# Reading a minibinder's interface, mutation by mutation

Our target is a histidine kinase/HSP90-like ATPase domain-containing protein from Dactylosporangium, possibly just one domain of it.

Here is its sequence: MDLRLTVDLPRDLDRMNTLRHVLDGALDGLGVAAQAREDVGLIISETWANVIAHVRVGAAFQVRATVDEDQCVIEVTHPGDQASEVINALTTSGHSLRIVAALADAVDVDSDGLLVKVTKKL

The site pairs a beta strand with a neighboring helix. Our 65-residue minibinder meets them with its second strand and first helix.

We start from this binder: MPNPKFTVRIKVYIEKILVVLEKNDAEIVRRVLKKILSVFKGNLVEINIYDKDKKELKSLKKRLN

Co-folded model of the target and the binder:
């Protein structure tokens, strides 16, 4: 693991933009090419949009991004009482996370105690 | 990364953001740190740097310009 970024995210676009900028800056400093960094940014934005579409106002989540030479992994967790509702919505929709799946190398819902795990090869 | 030569921990207080960077090359550490900190201009941050034995090499807590 070269880098781990952990953020507590309320339903708030400003904090998501901060996460995206921090991760882009870190990947840039690690020498990751611009196209891969753009894909990671879109993955984060789309993953977050899909997660928050199914939660009540005031819900909070934790997002963790881990980076090594080979990949970036994005993990979303919800320690509260809405995890089952979000998981059900993400798994029963035929179109949920479609953009993420097109950009990422793997998308896993309800795996390893996570709501969503997204893997992007760098 | 097992036994990294440098472990850099950056805590941004108001945003509840934690970044942990582990690398062997000091120049890469400096470059990544510079890029990350540029995002937090005006924020109160805490930066801790540790060596391979987990000994603290540097500790800094300040508001970035």
């Amino acid at each position: 693991m070269d880098l781990r970024l952990t953020v507590d995210l309320p339903r708030d676009l400003d904090r998501m933009n901060t996460l995206r900028h921090v991760l882009d800056g870190a990947l840039d400093g690690l020498g990751v090419a611009a196209q891969a960094r753009e894909d990671v940014g879109l993955i984060i934005s789309e993953t977050w949009a899909n997660v928050i579409a199914h939660v009540r106002v005031g819900a909070a989540f934790q997002v963790r991004a881990t980076v090594d030479e080979d990949q970036c992994v994005i993990e979303v967790t919800h320690p509260g009482d809405q995890a089952s509702e979000v998981i059900n919505a993400l798994t029963t929709s035929g179109h949920s996370l479609r953009i993420v799946a097109a950009l990422a190398d793997a998308v896993d819902v309800d795996s390893d105690g996570l709501l969503v795990k997204v893997t992007k090869k760098l | 990364m097992p036994n990294p030569k440098f472990t850099v921990r950056i805590k941004v207080y108001i945003e509840k953001i934690l970044v942990v960077l582990e690398k062997n090359d000091a120049e890469i550490v400096r470059r990544v740190l510079k890029k990350i900190l540029s995002v937090f201009k005006g924020n109160l941050v805490e930066i801790n740097i540790y060596d391979k034995d987990k000994k603290e090499l540097k500790s800094l807590k300040k508001r970035l310009n």

Every structure and outcome you will meet is a computer prediction, with nothing measured. Each design modifies the best so far, which we call the incumbent.

## 1. V39F

We begin on the binder's helix, where Val39 rests against target His21 and Val22. The predicted outcome of V39F for target engagement is essentially no change. Phe39 keeps target His21 and trades Val22 for Thr18, so there seems to be room for a ring but little reward.

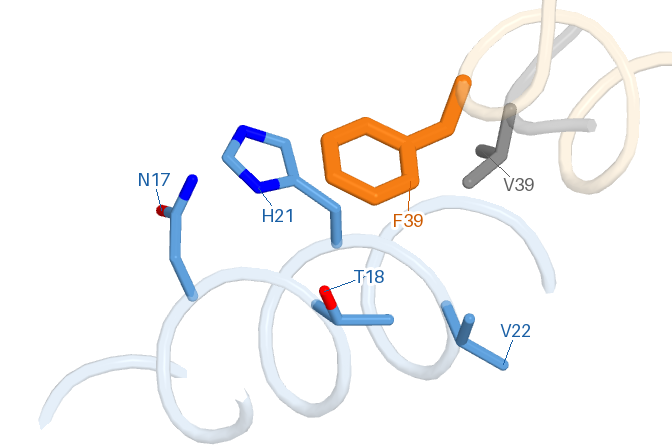
V39F near target Thr18, His21 and Val22, with the old side chain gray, the new one orange and target residues blue. These views use one predicted model apiece and draw its polar contacts as dashes; the text follows the consensus of the predictions, so the two can differ.

## 2. L21N and R31I

Binder Leu21 touches target Leu3, while binder Arg31 hydrogen-bonds to the backbone of target Gly29. We annotate L21N with R31I as sharply reducing predicted affinity. No reliable pose emerges. Losing either the nonpolar contact or the hydrogen bond could be responsible.

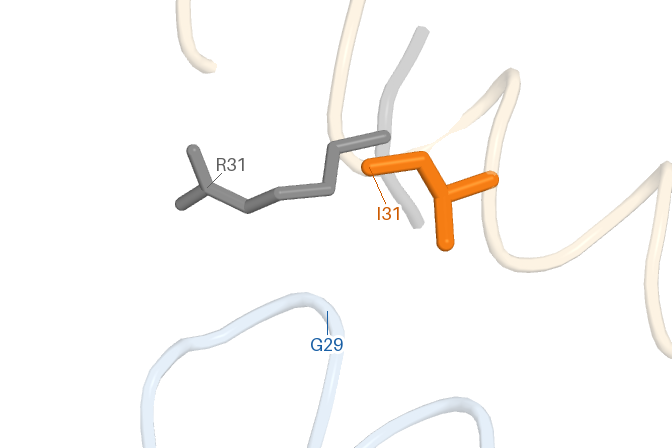
R31I beside target Gly29.

## 3. E22Y and F40W

Binder Glu22 pairs its backbone with target Asp2, and binder Phe40 covers target Thr18 and Val22. Modelled binding after E22Y and F40W is about the same. Both keep those contacts, which may be what counts, since Tyr22's added packing on target Met1, Asp2 and Leu3 brings no evident gain.

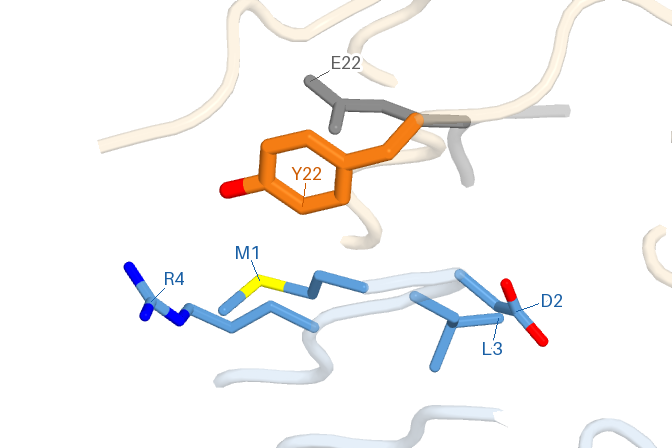
E22Y alongside target Met1 through Arg4.

## 4. K16M

Binder Lys16 lies against target Asp8. For predicted engagement, K16M is a loss. Met16 makes a backbone hydrogen bond with that aspartate, but a neutral side chain probably gives up a useful electrostatic attraction.

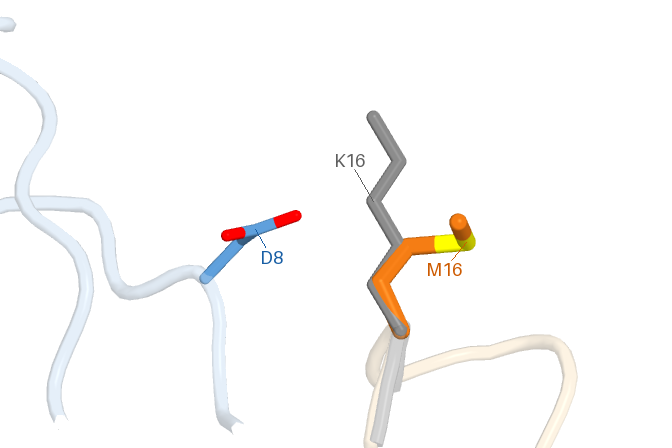
K16M beside target Asp8.

## 5. K23R

Binder Lys23 forms a salt bridge with target Asp2. K23R is predicted to enhance affinity, and this design replaces the start as incumbent.

Arg23 lies across target Met1, Asp2 and Leu3, hydrogen-bonding to the Asp2 backbone. Its broad guanidinium group may secure this end of the strand. Notice that the strand pairing also shifts: binder Leu18 now partners target Asp8 instead of Thr6.

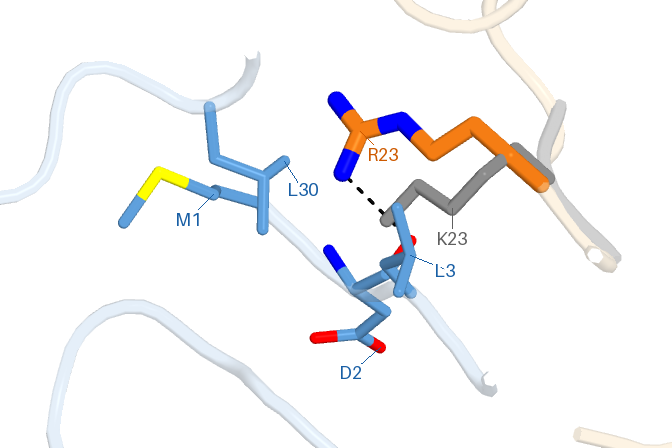
K23R near target Met1, Asp2, Leu3 and Leu30, with the old binder laid onto the new pose.

## 6. L21Q

Now L21Q alone changes the binder leucine that touches target Leu3. Computed binding is far weaker. The binder has no dependable placement, suggesting that a polar amide cannot replace a hydrophobic side chain here.

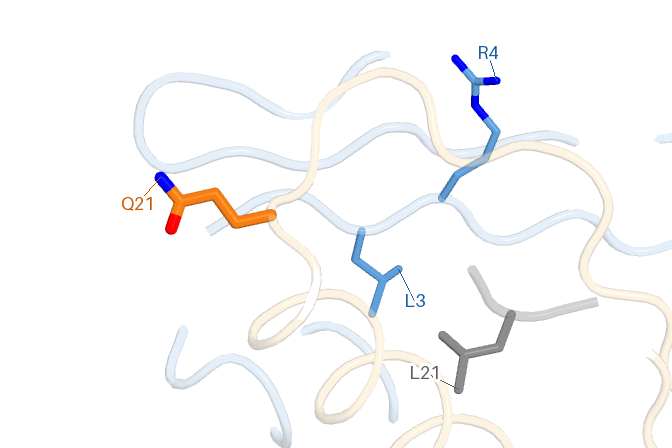
L21Q laid onto the earlier pose, near target Leu3 and Arg4.

## 7. M1W and K35E

Binder Met1 touches target Asp2; binder Lys35 lies over target Gly25 and Gly29 and forms a salt bridge with Asp28. The predicted result of M1W with K35E is a large loss. The pose is uncertain. Glutamate could repel target Asp28, though the bulky tryptophan may contribute.

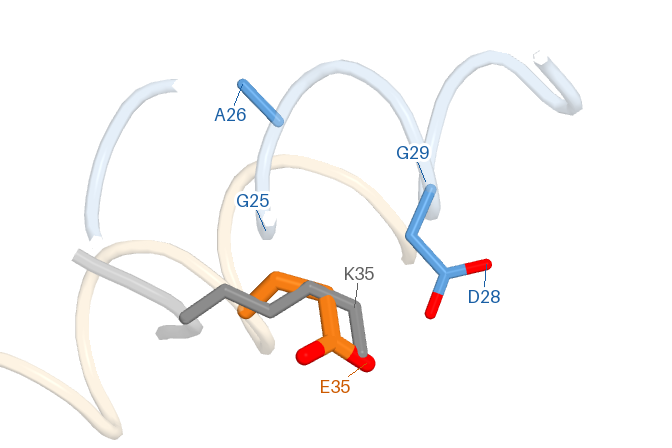
K35E near target Gly25, Asp28 and Gly29.

## 8. K16E and L18R

In the incumbent, Lys16 only grazes target Asp8, Leu9 and Pro10, while binder Leu18 pairs with the Asp8 backbone. K16E with L18R comes out as affinity-reducing in the prediction. Glu16 stays peripheral, and Arg18 keeps the pairing and adds packing on target Asp8. Placing negative charge near that aspartate may outweigh the addition.

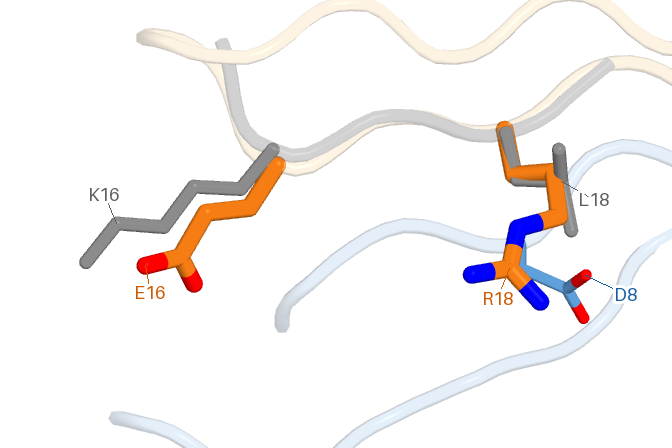
L18R and K16E around target Asp8.

## 9. I14E

Binder Ile14 sits in a loop, without lasting target contact. Predicted binding after I14E is stronger, so we carry it forward. Glu14 has no steady partner either. Although binder Met1 gains a contact with target Leu3, the contacts do not really explain the improvement.

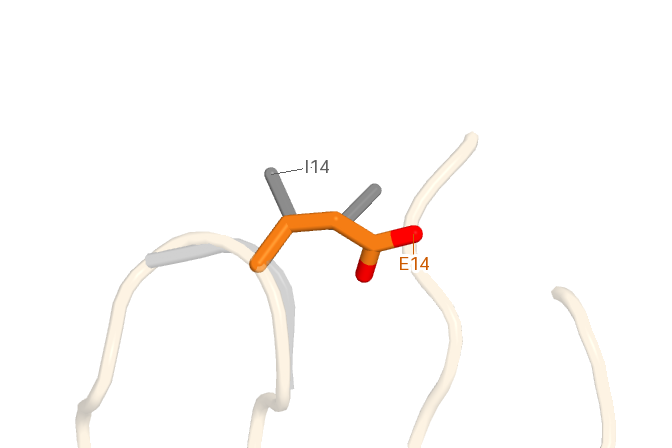
I14E, with no target residue close enough to draw.

## 10. V20A and I36R

Binder Val20 pairs its backbone with target Thr6, and binder Ile36 leans on target Val22. For computed engagement, V20A with I36R is a heavy loss. We get no trustworthy pose. Forcing arginine's charge against a hydrophobic surface is the likelier cause, though alanine also favors strands less than valine does.

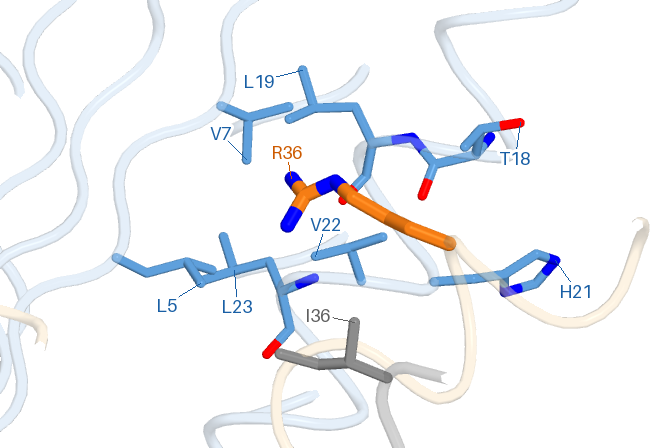
I36R laid onto the earlier pose, near target Leu5, Val7, Leu19 and Val22.

## 11. V19Y and F40M

Binder Val19 contacts target Val7, and binder Phe40 covers target Thr18 and Val22. We mark V19Y with F40M as greatly reducing expected affinity. Tyr19 reaches target Leu5, Val7, Leu19 and Val22, but binder Met40 hardly meets Val22, and binder Leu18 loses its backbone bond to target Asp8. Perhaps tyrosine wedges the strands apart while methionine leaves the helix poorly covered.

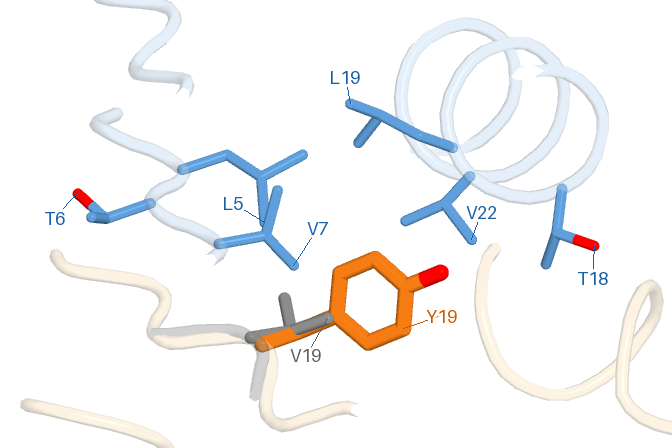
V19Y among target Leu5, Val7, Leu19 and Val22.

## 12. L21F and R23Y

Binder Leu21 touches target Leu3, while binder Arg23 spans target Met1 through Leu3. Modelled binding after L21F and R23Y is stronger, giving us a new incumbent. Phe21 settles on target Leu5. Tyr23 gives up the hydrogen bond to target Asp2 but adds contact with Leu30. Broader hydrophobic coverage plausibly helps, though we cannot credit either ring separately.

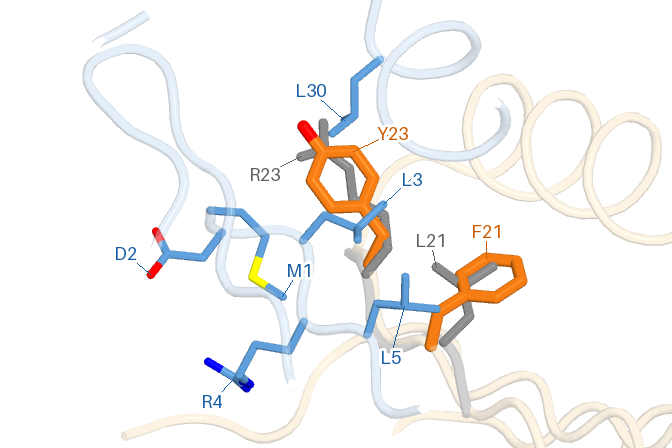
R23Y and L21F beside target Met1 through Leu5, and Leu30.

## 13. K16R and E22Q

Binder Lys16 brushes target Asp8 through Pro10; binder Glu22 now holds target Arg4 by backbone pairing and a salt bridge. K16R with E22Q brings no real change in predicted engagement. Arg16 preserves the charge and light contact, while Gln22 keeps only the pairing, so the salt bridge looks dispensable.

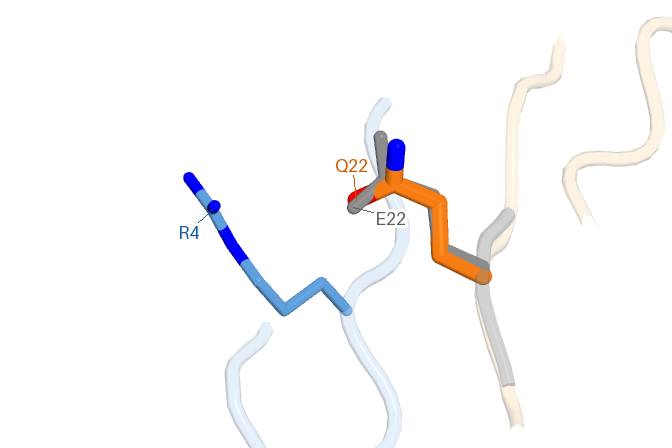
E22Q beside target Arg4.

## 14. L18V and F21R

Binder Leu18 bonds to the backbone of target Asp8, and binder Phe21 rests on target Leu5. The computed verdict on L18V with F21R is strongly affinity-reducing. No convincing complex forms. Valine's share is unknown, but arginine fits our earlier evidence against polar groups at binder position 21.

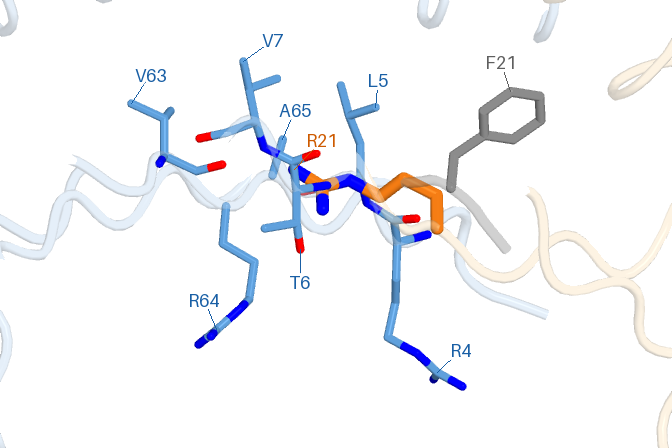
F21R laid onto the earlier pose, near target Arg4 through Val7 and Val63 through Ala65.

## 15. E22L

We return to binder Glu22, with its backbone bond and salt bridge to target Arg4. Expected binding after E22L is about the same. Leu22 keeps the backbone bond and lies against the arginine, again suggesting that the main chain matters most here.

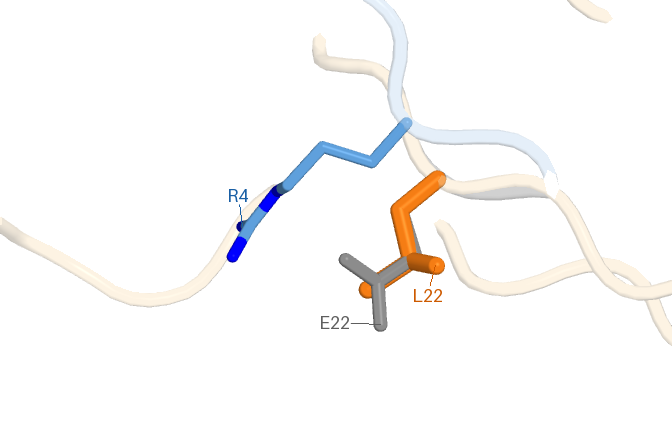
E22L next to target Arg4.

## 16. E15Q and V20E

Binder Glu15 forms a salt bridge with target Arg15, and binder Val20 pairs with target Thr6. E15Q with V20E leaves modelled engagement roughly unchanged. Gln15 has a backbone hydrogen bond to target Arg15, and Glu20 retains the strand pairing. Such bonds need no particular side chain, which may explain the tolerance.

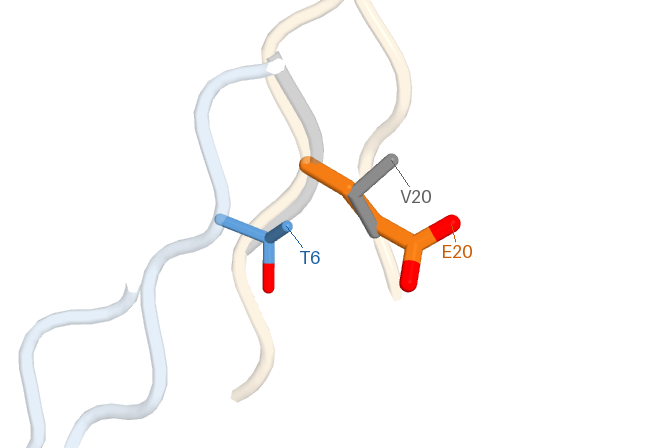
V20E beside target Thr6.

## 17. L18G and F40R

Binder Leu18 pairs with target Asp8, and binder Phe40 sits on target Thr18 and Val22. We label L18G with F40R as lowering predicted affinity. Gly18 keeps the pairing, but Arg40 only skims target Thr18 and His21. Binder Val39 loses target Thr18 and Val22, and binder Glu15 loses its salt bridge. Poorer helix packing and a floppier strand could both contribute.

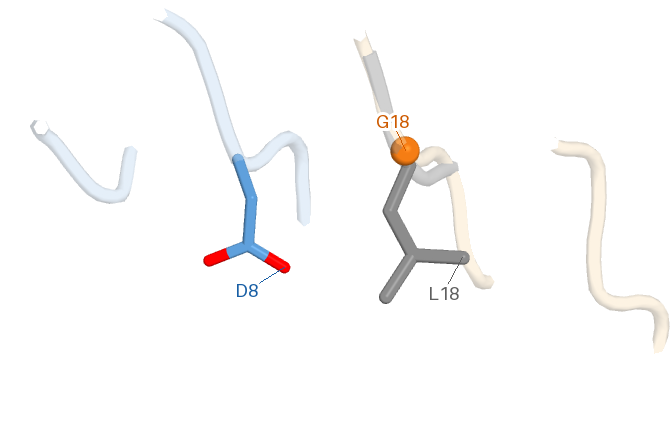
L18G beside target Asp8.

## 18. Y23T and K35N

Binder Tyr23 covers target Met1 through Leu3 and Leu30, while binder Lys35 bridges to target Asp28. Predicted binding after Y23T and K35N is stronger, and we keep both. Thr23 hydrogen-bonds to the backbone of target Asp2, and Asn35 to target Asp28 and the Gly25 backbone. Binder Phe21 also gains target Leu3. Short polar side chains may allow a closer fit, though their contributions are not separated.

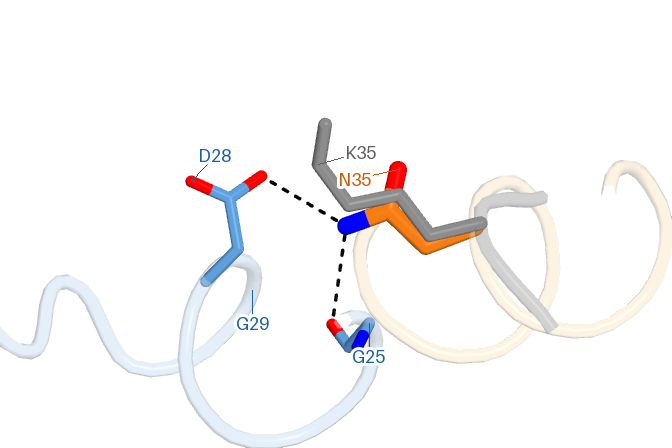
K35N among target Gly25, Asp28 and Gly29.

## What this target wants

Design 18 is the best of the series, predicted to bind far better than the start. It carries I14E, L21F, K23T and K35N.

Here is its sequence: MPNPKFTVRIKVYEEKILVVFETNDAEIVRRVLKNILSVFKGNLVEINIYDKDKKELKSLKKRLN

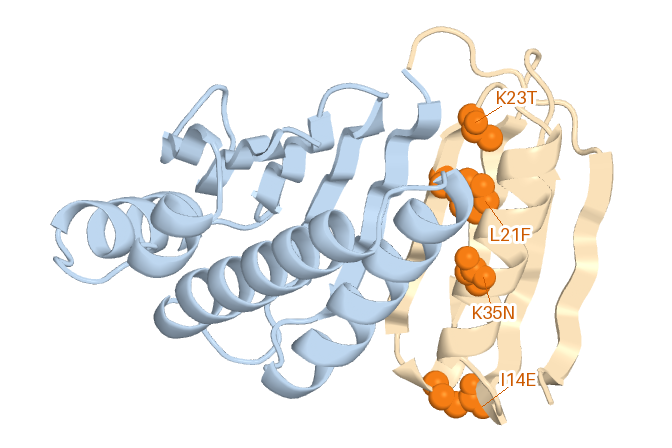
The final complex, target pale blue and binder pale orange, with side chains that differ from the start as orange spheres.

So what do the predictions favor? First, a paired strand, with binder positions 18, 20 and 22 making backbone bonds to target Asp8, Thr6 and Arg4. Position 22 accepts quite varied side chains.

Second, they favor a hydrophobic center: binder Phe21 on target Leu3 and Leu5, and binder Val19, Ile36, Val39 and an aromatic residue at 40 around target Val22.

Third, they favor polar edges, with hydrogen-bond donors at binder positions 23, 31 and 35 facing target Asp2, Gly29, and Gly25 with Asp28, respectively. Binder position 16 appears to prefer positive charge, and glutamate helps at 14 for unclear reasons.

Above all, the predictions argue against a polar residue at binder position 21. More tentatively, because these mutations come in pairs, they disfavor arginine at 36 or 40, tyrosine at 19 and glutamate at 35.